Mutating an antibody Fv against a bacterial DUF2442 domain-containing protein

Target, the DUF2442 domain-containing protein: MDRATPLIRSVATPAHARVSIDASDGNRYEADLSSLSAVYCFPPDAAEWSRVSIDSDGLALVWASGFEVHVDQIIGLATRAEPIASRMVRS

Starting Fv: VH: EVQLQQSGAELVKPGASVKLSCKASGYTFTDYYMHWVKQRPGRGLEWIGRILVGYGYTKYNLKFKSKATLTVDKPSSTAYMQLSSLTSEDSAVYYCARSFRFFGSILDYWGQGTTLTVSS VL: QAVVTQESALTTSPGETVTLTCRSSTGAVAEDHSANWVQEKPRHLFTGLIGGTSNRFPGVPARFSGSLIGNKAALTITGAQTEDEAIYFCALVYDRVLVFGGGTKLTVL

The predicted pose of the binder on its target:
């Protein structure tokens, strides 16, 4: 496992082809993957899109169709990155 | 005209290490995973692991995690697999194969294979 | 670890339809196993045919199709040709790890 690779702690799918992840580096990343919508195996609608999972290593999002995206690909494609409510993350 | 050109046959002694290469051409190397697969006669195919070329991240079959090390050299569009502590069980044909970075388990193009013979 | 099982050999004739299957020891094969089908011809010539269960790669003849049939992944060759004589491997995906079957030797007489 590569050092400093952030892990995906949670995922949301606010719209078809869009993801929001909370990463172990303390940031939330939002990415729009709609540029891939014509590539085969891309989940075709919001229902299939919402059936995303995080792989057992925490390194990738996976869909039943075979579509997958590694966390650093999400970060590289992110349209927005912001700290997860830093004052609210006291534990 | 995607091509994966693998290095030539190797004859090595037990206990040594070897580094096999796979030179990619005809596509954007950094947009893909490179996978490595082992074939022994009568034993079918075994998936060794893959490397996400653009980011350098690897995933290994647990059986090979202490045996194989995957690396890339982006400027030369070449993927490498190093096999360590060689034994006769490592004698096989080894293939590289690619998958697109968003369909990382879907193998479309394969190299021609490299024969490794481990002999005392 | 999961075991992937294929028929060891099948025989068909030119023009016939033949179906090769791919079974998982873990249960029914589903879309999330992302079945791959790969053809091996003599002298270690490997060519990808199908990925993600049913998606034919560019340049692969239309007679090749992939599906789920019953609890198995299937490769169907509709109108087999003599050049289709080859070994066909399937691979199933478990948590991004690929497991290959033993291969099916297809003879076209």
């Amino acid at each position: 496992m590569d050092r400093a690779t952030p892990l995906i702690r949670s995922v949301a799918t606010p719209a078809h082809a869009r993801v929001s992840i909370d990463a172990s580096d303390g940031n939330r990343y939002e990415a729009d993957l709609s540029s891939l919508s014509a590539v085969y195996c891309f989940p075709p609608d919001a229902a299939e899109w919402s059936r995303v999972s995080i792989d057992s290593d925490g390194l990738a999002l996976v869909w039943a169709s075979g579509f997958e995206v590694h966390v650093d690909q999400i970060i590289g494609l992110a349209t927005r990155a912001e700290p997860i409510a830093s004052r609210m993350v006291r534990s | 005209e995607v091509q994966l050109q693998q290095s030539g046959a190797e004859l090595v002694k037990p206990g040594a290490s070897v580094k096999l290469s796979c030179k990619a051409s005809g596509y954007t190397f950094t947009d893909y995973y490179m996978h490595w697969v082992k074939q022994r006669p009568g034993r079918g195919l075994e998936w060794i692991g893959r490397i996400l070329v653009g980011y350098g991240y690897t995933k290994y079959n647990l059986k090979f995690k202490s045996k194989a090390t995957l690396t890339v050299d982006k400027p030369s569009s070449t993927a490498y697999m190093q096999l360590s502590s060689l034994t006769s069980e490592d004698s096989a044909v080894y293939y590289c194969a690619r998958s697109f970075r968003f369909f990382g388990s879907i193998l479309d193009y394969w190299g021609q294979g490299t024969t490794l013979t481990v002999s005392s | 670890q999961a075991v992937v099982t294929q028929e060891s050999a099948l025989t068909t004739s030119p023009g016939e339809t033949v179906t090769l299957t791919c079974r998982s020891s873990t249960g029914a094969v589903a879309e999330d196993h992302s079945a791959n089908w790969v053809q091996e011809k003599p002298r270690h010539l490997f060519t990808g045919l199908i990925g993600g269960t049913s998606n034919r790669f560019p340049g692969v003849p239309a007679r090749f199709s992939g599906s789920l049939i019953g609890n198995k992944a299937a490769l169907t060759i509709t109108g087999a040709q003599t050049e289709d004589e080859a070994i066909y491997f399937c691979a199933l995906v478990y948590d991004r790890v690929l497991v290959f079957g033993g291969g099916t030797k297809l003879t076209v007489l």

The site centred on target strand residues G66 to H70, with acidic D55, D57, E68 and D72 and a hydrophobic patch including L36, V39, Y40, F67 and V69. Binder residues carry VH or VL and are numbered sequentially along each chain; other residues belong to the target. All structures and effects on binding were computed predictions, and none was measured. Each variant was compared with the baseline, the best design up to that point.

Variant 1. G to R at VH position 56 with F to L at VH position 102 seemed to diminish predicted affinity greatly. VH G56 in CDR-H2 had no stable contact, whereas VH F102 in CDR-H3 had nestled against L36, F67, V69 and L77 and shared a backbone hydrogen bond with E68. The variant could not be placed reliably. A smaller leucine may have underfilled the patch, but the arginine could also have been responsible.

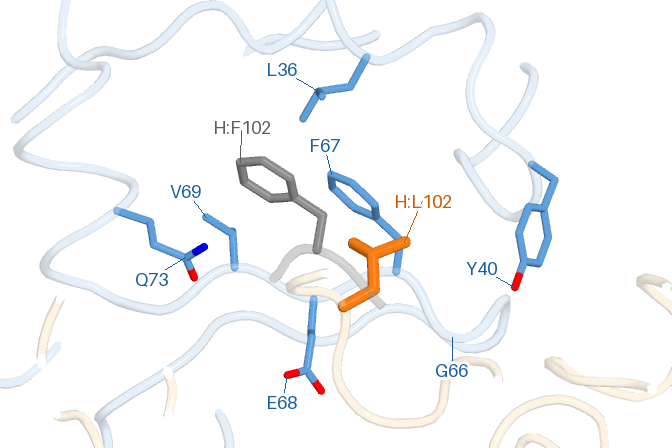
F to L at VH position 102, overlaid on the earlier pose near target L36, F67 and V69, with the old side chain gray, the new one orange and target residues blue. Throughout, dashed lines are the polar contacts of just the one model drawn; some don't hold up in repeat predictions, and the text doesn't count them.

Variant 2. Introducing D to Q at VL position 95 gave no appreciable shift in predicted binding, and it was not kept. This CDR-L3 aspartate had hydrogen-bonded to S56 while sitting near the like-charged D55. Glutamine made no lasting contact, and the VH K59 salt bridge moved from D57 to D55. Relief of repulsion may have offset the lost hydrogen bonds.

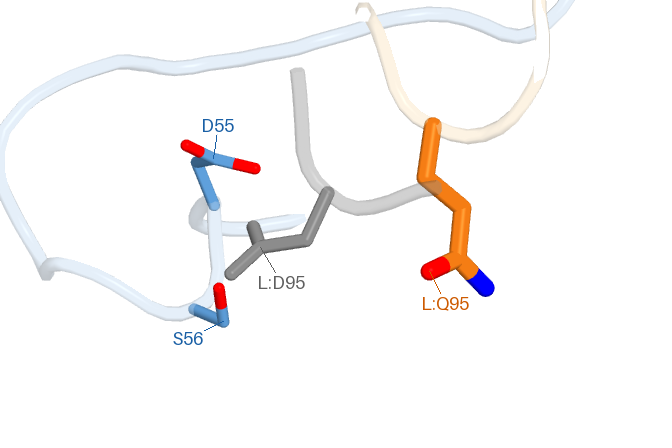
D to Q at VL position 95, with target D55 and S56.

Variant 3. Y to T at VH position 55 with G to E at VH position 104 was expected to leave the Fv binding much less tightly. VH Y55 in CDR-H2 had rested on helical D72 and Q73, and VH G104 in CDR-H3 had grazed E68. No dependable complex emerged. Losing the ring and putting an acid near E68 were both plausible causes.

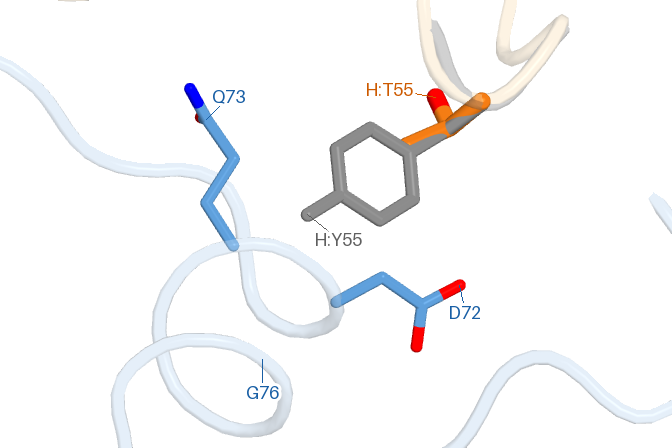
Y to T at VH position 55, overlaid on the earlier pose near target D72 and Q73.

Variant 4. Y to K at VH position 33 with F to K at VH position 103 was a large loss for modelled binding. VH Y33 in CDR-H1 had hydrogen-bonded to E68, and VH F103 in CDR-H3 had covered V39, Y40, C41 and F67. Lysine is a poor match for such a nonpolar surface, but the binding geometry was uncertain and neither mutation could be blamed alone.

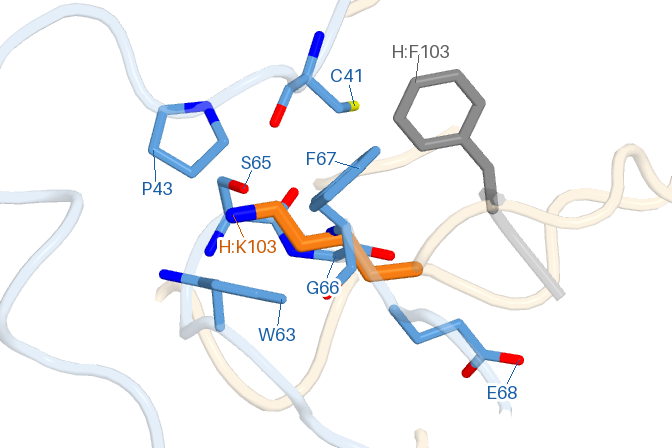
F to K at VH position 103, overlaid on the earlier pose near target C41, G66 and F67.

Variant 5. K to L at VH position 59 weakened predicted binding. The CDR-H2 lysine had formed a salt bridge with D57, which leucine could not replace. The bridge from VL R96 to E68 was among other contacts lost. Positive charge appeared useful opposite this acidic loop.

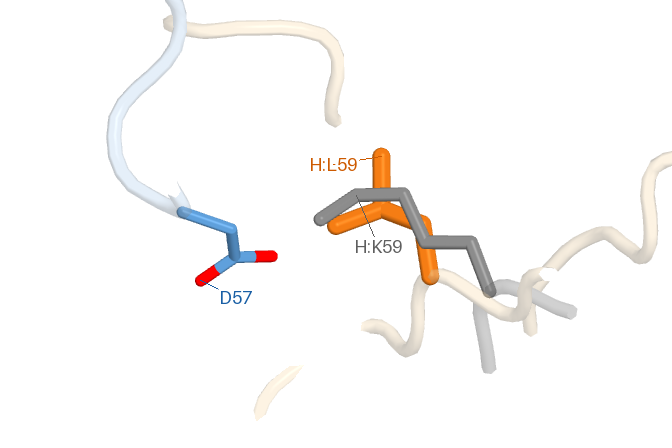
K to L at VH position 59, with target D57.

Variant 6. I to R at VH position 106 seemed to leave computed affinity intact, and it was not kept. This CDR-H3 position exchanged packing against Y40 for a hydrogen bond to the S65 backbone. VH F102 gained V39 while VL F57 lost Y40, so the changes may have cancelled out.

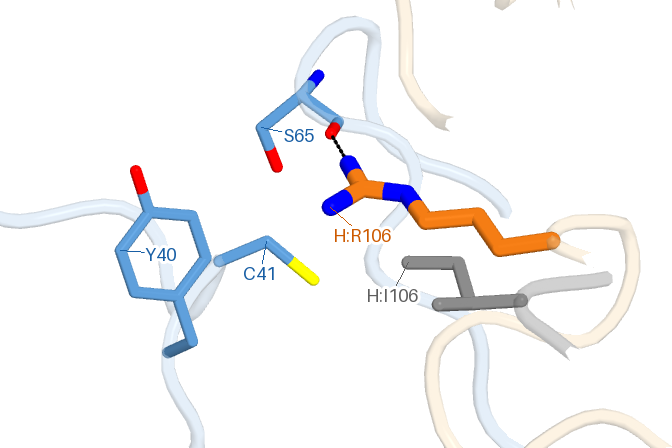
I to R at VH position 106, with target Y40, C41 and S65.

Variant 7. Introducing D to M at VL position 32 and L to N at VL position 98 brought an improvement in predicted binding. VL M32 in CDR-L1 lay against A64, as the aspartate had, while VL position 98 in CDR-L3 had no stable contact before or after. VH Y33 gained packing with E68. Methionine may have suited the nonpolar A64 better, although the two mutations were never separated. Both entered the baseline.

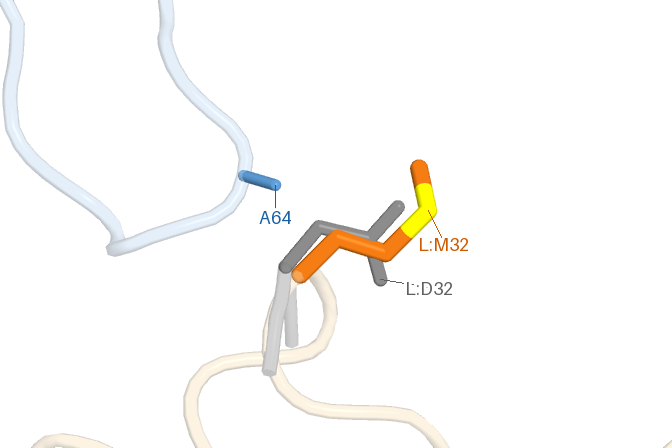
D to M at VL position 32, with target A64.

Variant 8. F to P at VH position 103 was predicted to leave the Fv binding far less tightly. The ring had covered V39, Y40 and C41, and the proline variant found no reliable placement. Proline removes the aromatic surface and restricts the backbone, and either effect could have unseated CDR-H3.

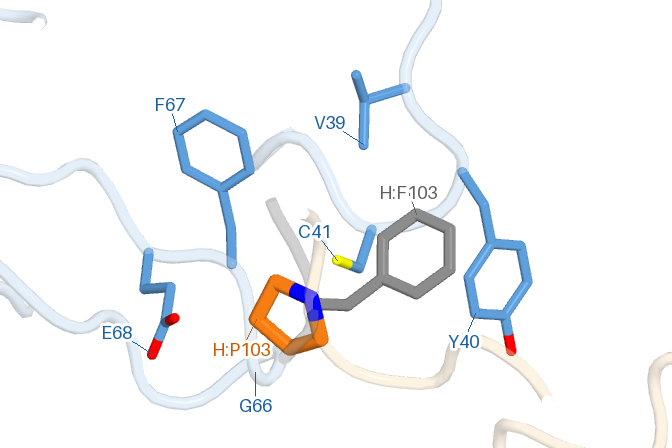
F to P at VH position 103, with target V39, Y40 and C41.

Variant 9. K to H at VH position 59 was a loss for computed binding. The salt bridge with D57 dwindled to a glancing contact. Histidine, shorter and mostly neutral, probably lacked the reach and charge needed here, as leucine had.

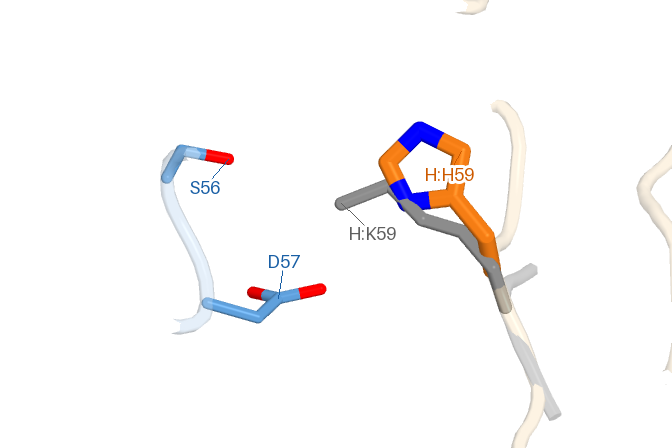
K to H at VH position 59, with target S56 and D57.

Variant 10. F to K at VH position 103 with G to R at VH position 104 sharply weakened modelled binding. VH K103 still touched V39 and Y40 but lost C41. VH R104 formed salt bridges with D55 and E68, while VH K59 lost its bridge to D57 and VL D95 lost a hydrogen bond to S56. The new charge pairs apparently could not make up for the missing ring, the bulk replacing glycine, or both.

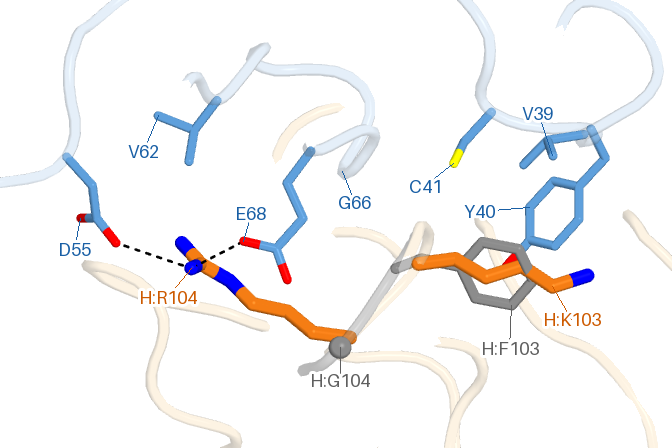
F to K at VH position 103 and G to R at VH position 104, with target V39, Y40, D55 and E68.

Variant 11. R to L at VH position 50 seemed to diminish predicted affinity. The CDR-H2 arginine had formed a salt bridge with E68, whereas leucine made no persistent contact. VH F102 also lost its backbone hydrogen bond to E68, and VH F103 lost V39, suggesting that the bridge helped seat CDR-H3.

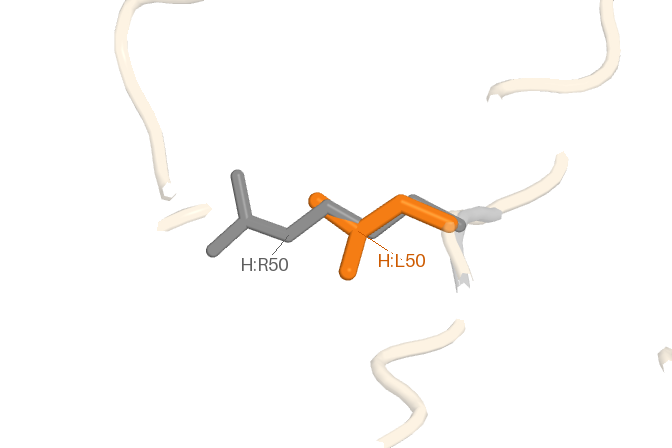
R to L at VH position 50, with the old binder overlaid on the new pose and no target residue near enough to draw.

Variant 12. Introducing I to N at VH position 106 gave an improvement in computed binding. The isoleucine no longer held a stable target contact in this baseline, and asparagine made none, so direct contacts did not explain the gain. VH F100 picked up V39 and VL E31 picked up S65, while packing of VH F103 with V39 and VH Y33 with E68 lapsed. The loops may have settled differently. The mutation joined the baseline.

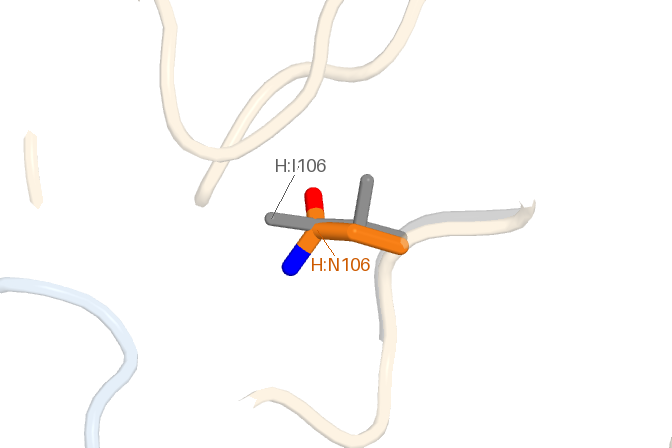
I to N at VH position 106, with no target residue near enough to draw.

Variant 13. Y to D at VH position 55 with R to K at VL position 96 was expected to leave the Fv binding less tightly. VH D55 gave up the tyrosine's contacts with D72 and Q73. In CDR-L3, VL K96 kept the salt bridge to target D55 but lost the one to E68, along with packing against A60 and V62. Arginine's broader charged group may have been needed to span both acids, though either mutation could explain the decline.

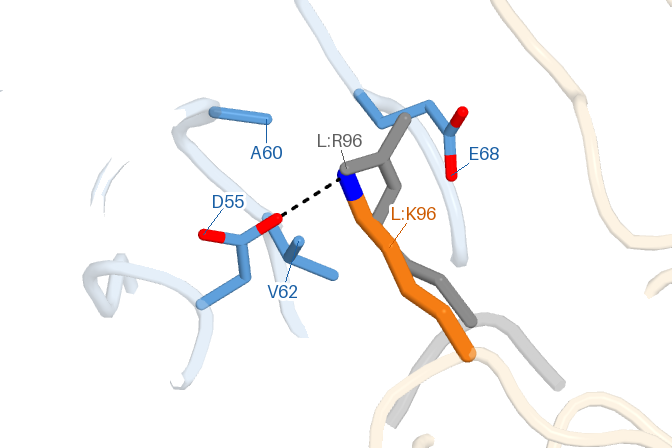
R to K at VL position 96, with target D55, A60, V62 and E68.

Variant 14. F to Y at VH position 102 with D to I at VL position 95 was a loss for predicted binding. VH Y102 retained the phenylalanine's contacts. VL I95 still touched S56 but could not make the aspartate's hydrogen bonds, a possible cause of the decline. VL E31 also lost S65, and VL R96 lost A60.

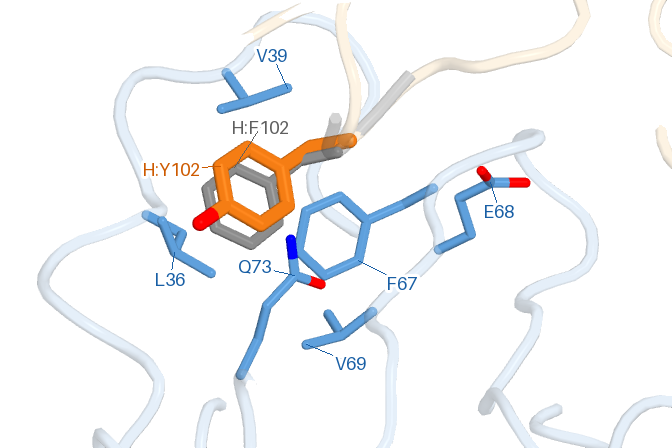
F to Y at VH position 102, with target L36, V39, F67 and V69.

Variant 15. F to Y at VH position 102 alone left modelled binding about unchanged, and it was not kept. The ring held its packing and its backbone bond with E68, and added a hydrogen bond to Q73 without evident benefit. This tolerance pointed to VL I95 as the likely liability in variant 14.

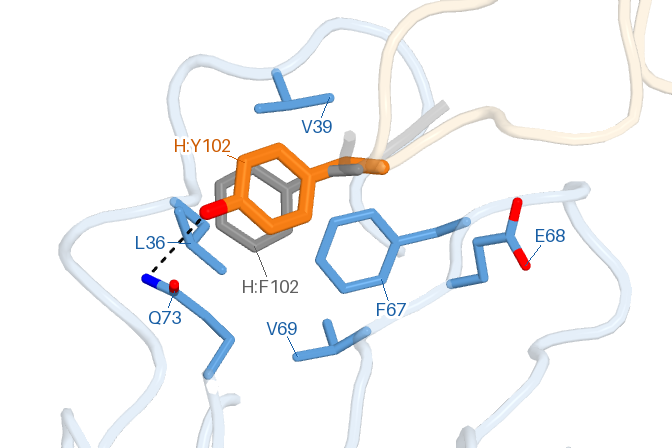
F to Y at VH position 102, with target F67, E68, V69 and Q73.

Variant 16. K to Y at VH position 59 with G to S at VH position 104 seemed to diminish computed affinity greatly. VH S104 gained a hydrogen bond to E68, but the salt bridge to D57 disappeared, as did other contacts including VH Y57 packing against D72. The drop exceeded those from replacing VH K59 alone, which could reflect either the bulky tyrosine or a need for glycine in CDR-H3.

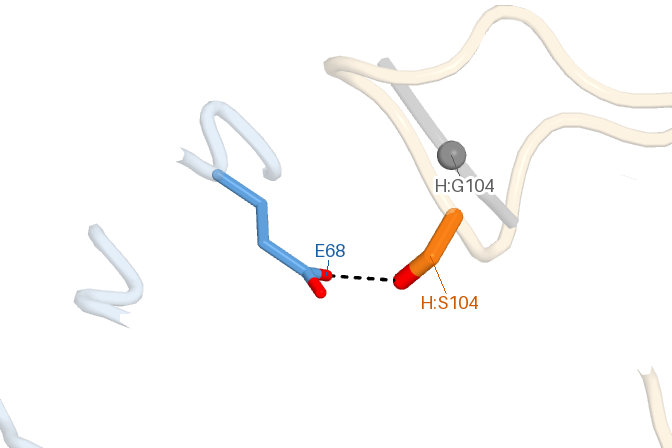
G to S at VH position 104, with target E68.

The best design was variant 12, carrying D to M at VL position 32, L to N at VL position 98 and I to N at VH position 106. It was predicted to bind far better than the starting Fv, with moderate confidence in the modelled interface.

Final Fv: VH: EVQLQQSGAELVKPGASVKLSCKASGYTFTDYYMHWVKQRPGRGLEWIGRILVGYGYTKYNLKFKSKATLTVDKPSSTAYMQLSSLTSEDSAVYYCARSFRFFGSNLDYWGQGTTLTVSS VL: QAVVTQESALTTSPGETVTLTCRSSTGAVAEMHSANWVQEKPRHLFTGLIGGTSNRFPGVPARFSGSLIGNKAALTITGAQTEDEAIYFCALVYDRVNVFGGGTKLTVL

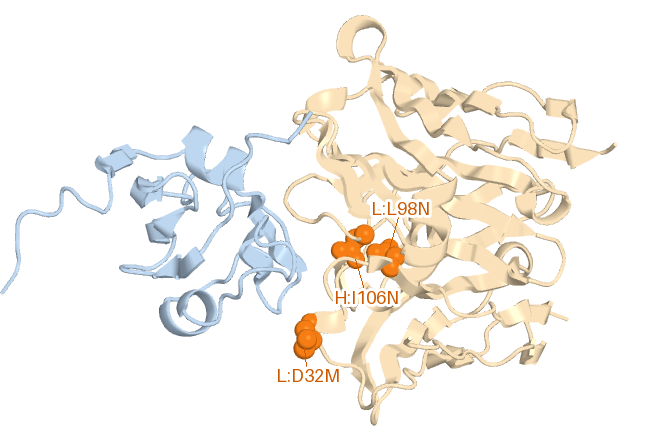
The final complex, with the target pale blue, the binder pale orange and side chains that differ from the start as orange spheres.

Against this target, the predictions favored aromatic rings on the hydrophobic patch and positive charges facing the acids. In CDR-H3, that meant F or Y at VH position 102 and F at VH position 103. The charge pairs were VH R50 with E68, VH K59 with D57, and VL R96 with D55 and E68. Support for keeping VL R96, VH Y33, VH Y55 and VH G104 came only from paired mutations. At the margins, the predictions favored VL M32 together with VL N98, and a small polar asparagine at VH position 106, while VL position 95 accepted D or Q but apparently not I. They disfavored neutral replacements for VH R50 or VH K59 and removal of the VH F103 ring, and new salt bridges or hydrogen bonds did not by themselves ensure a gain.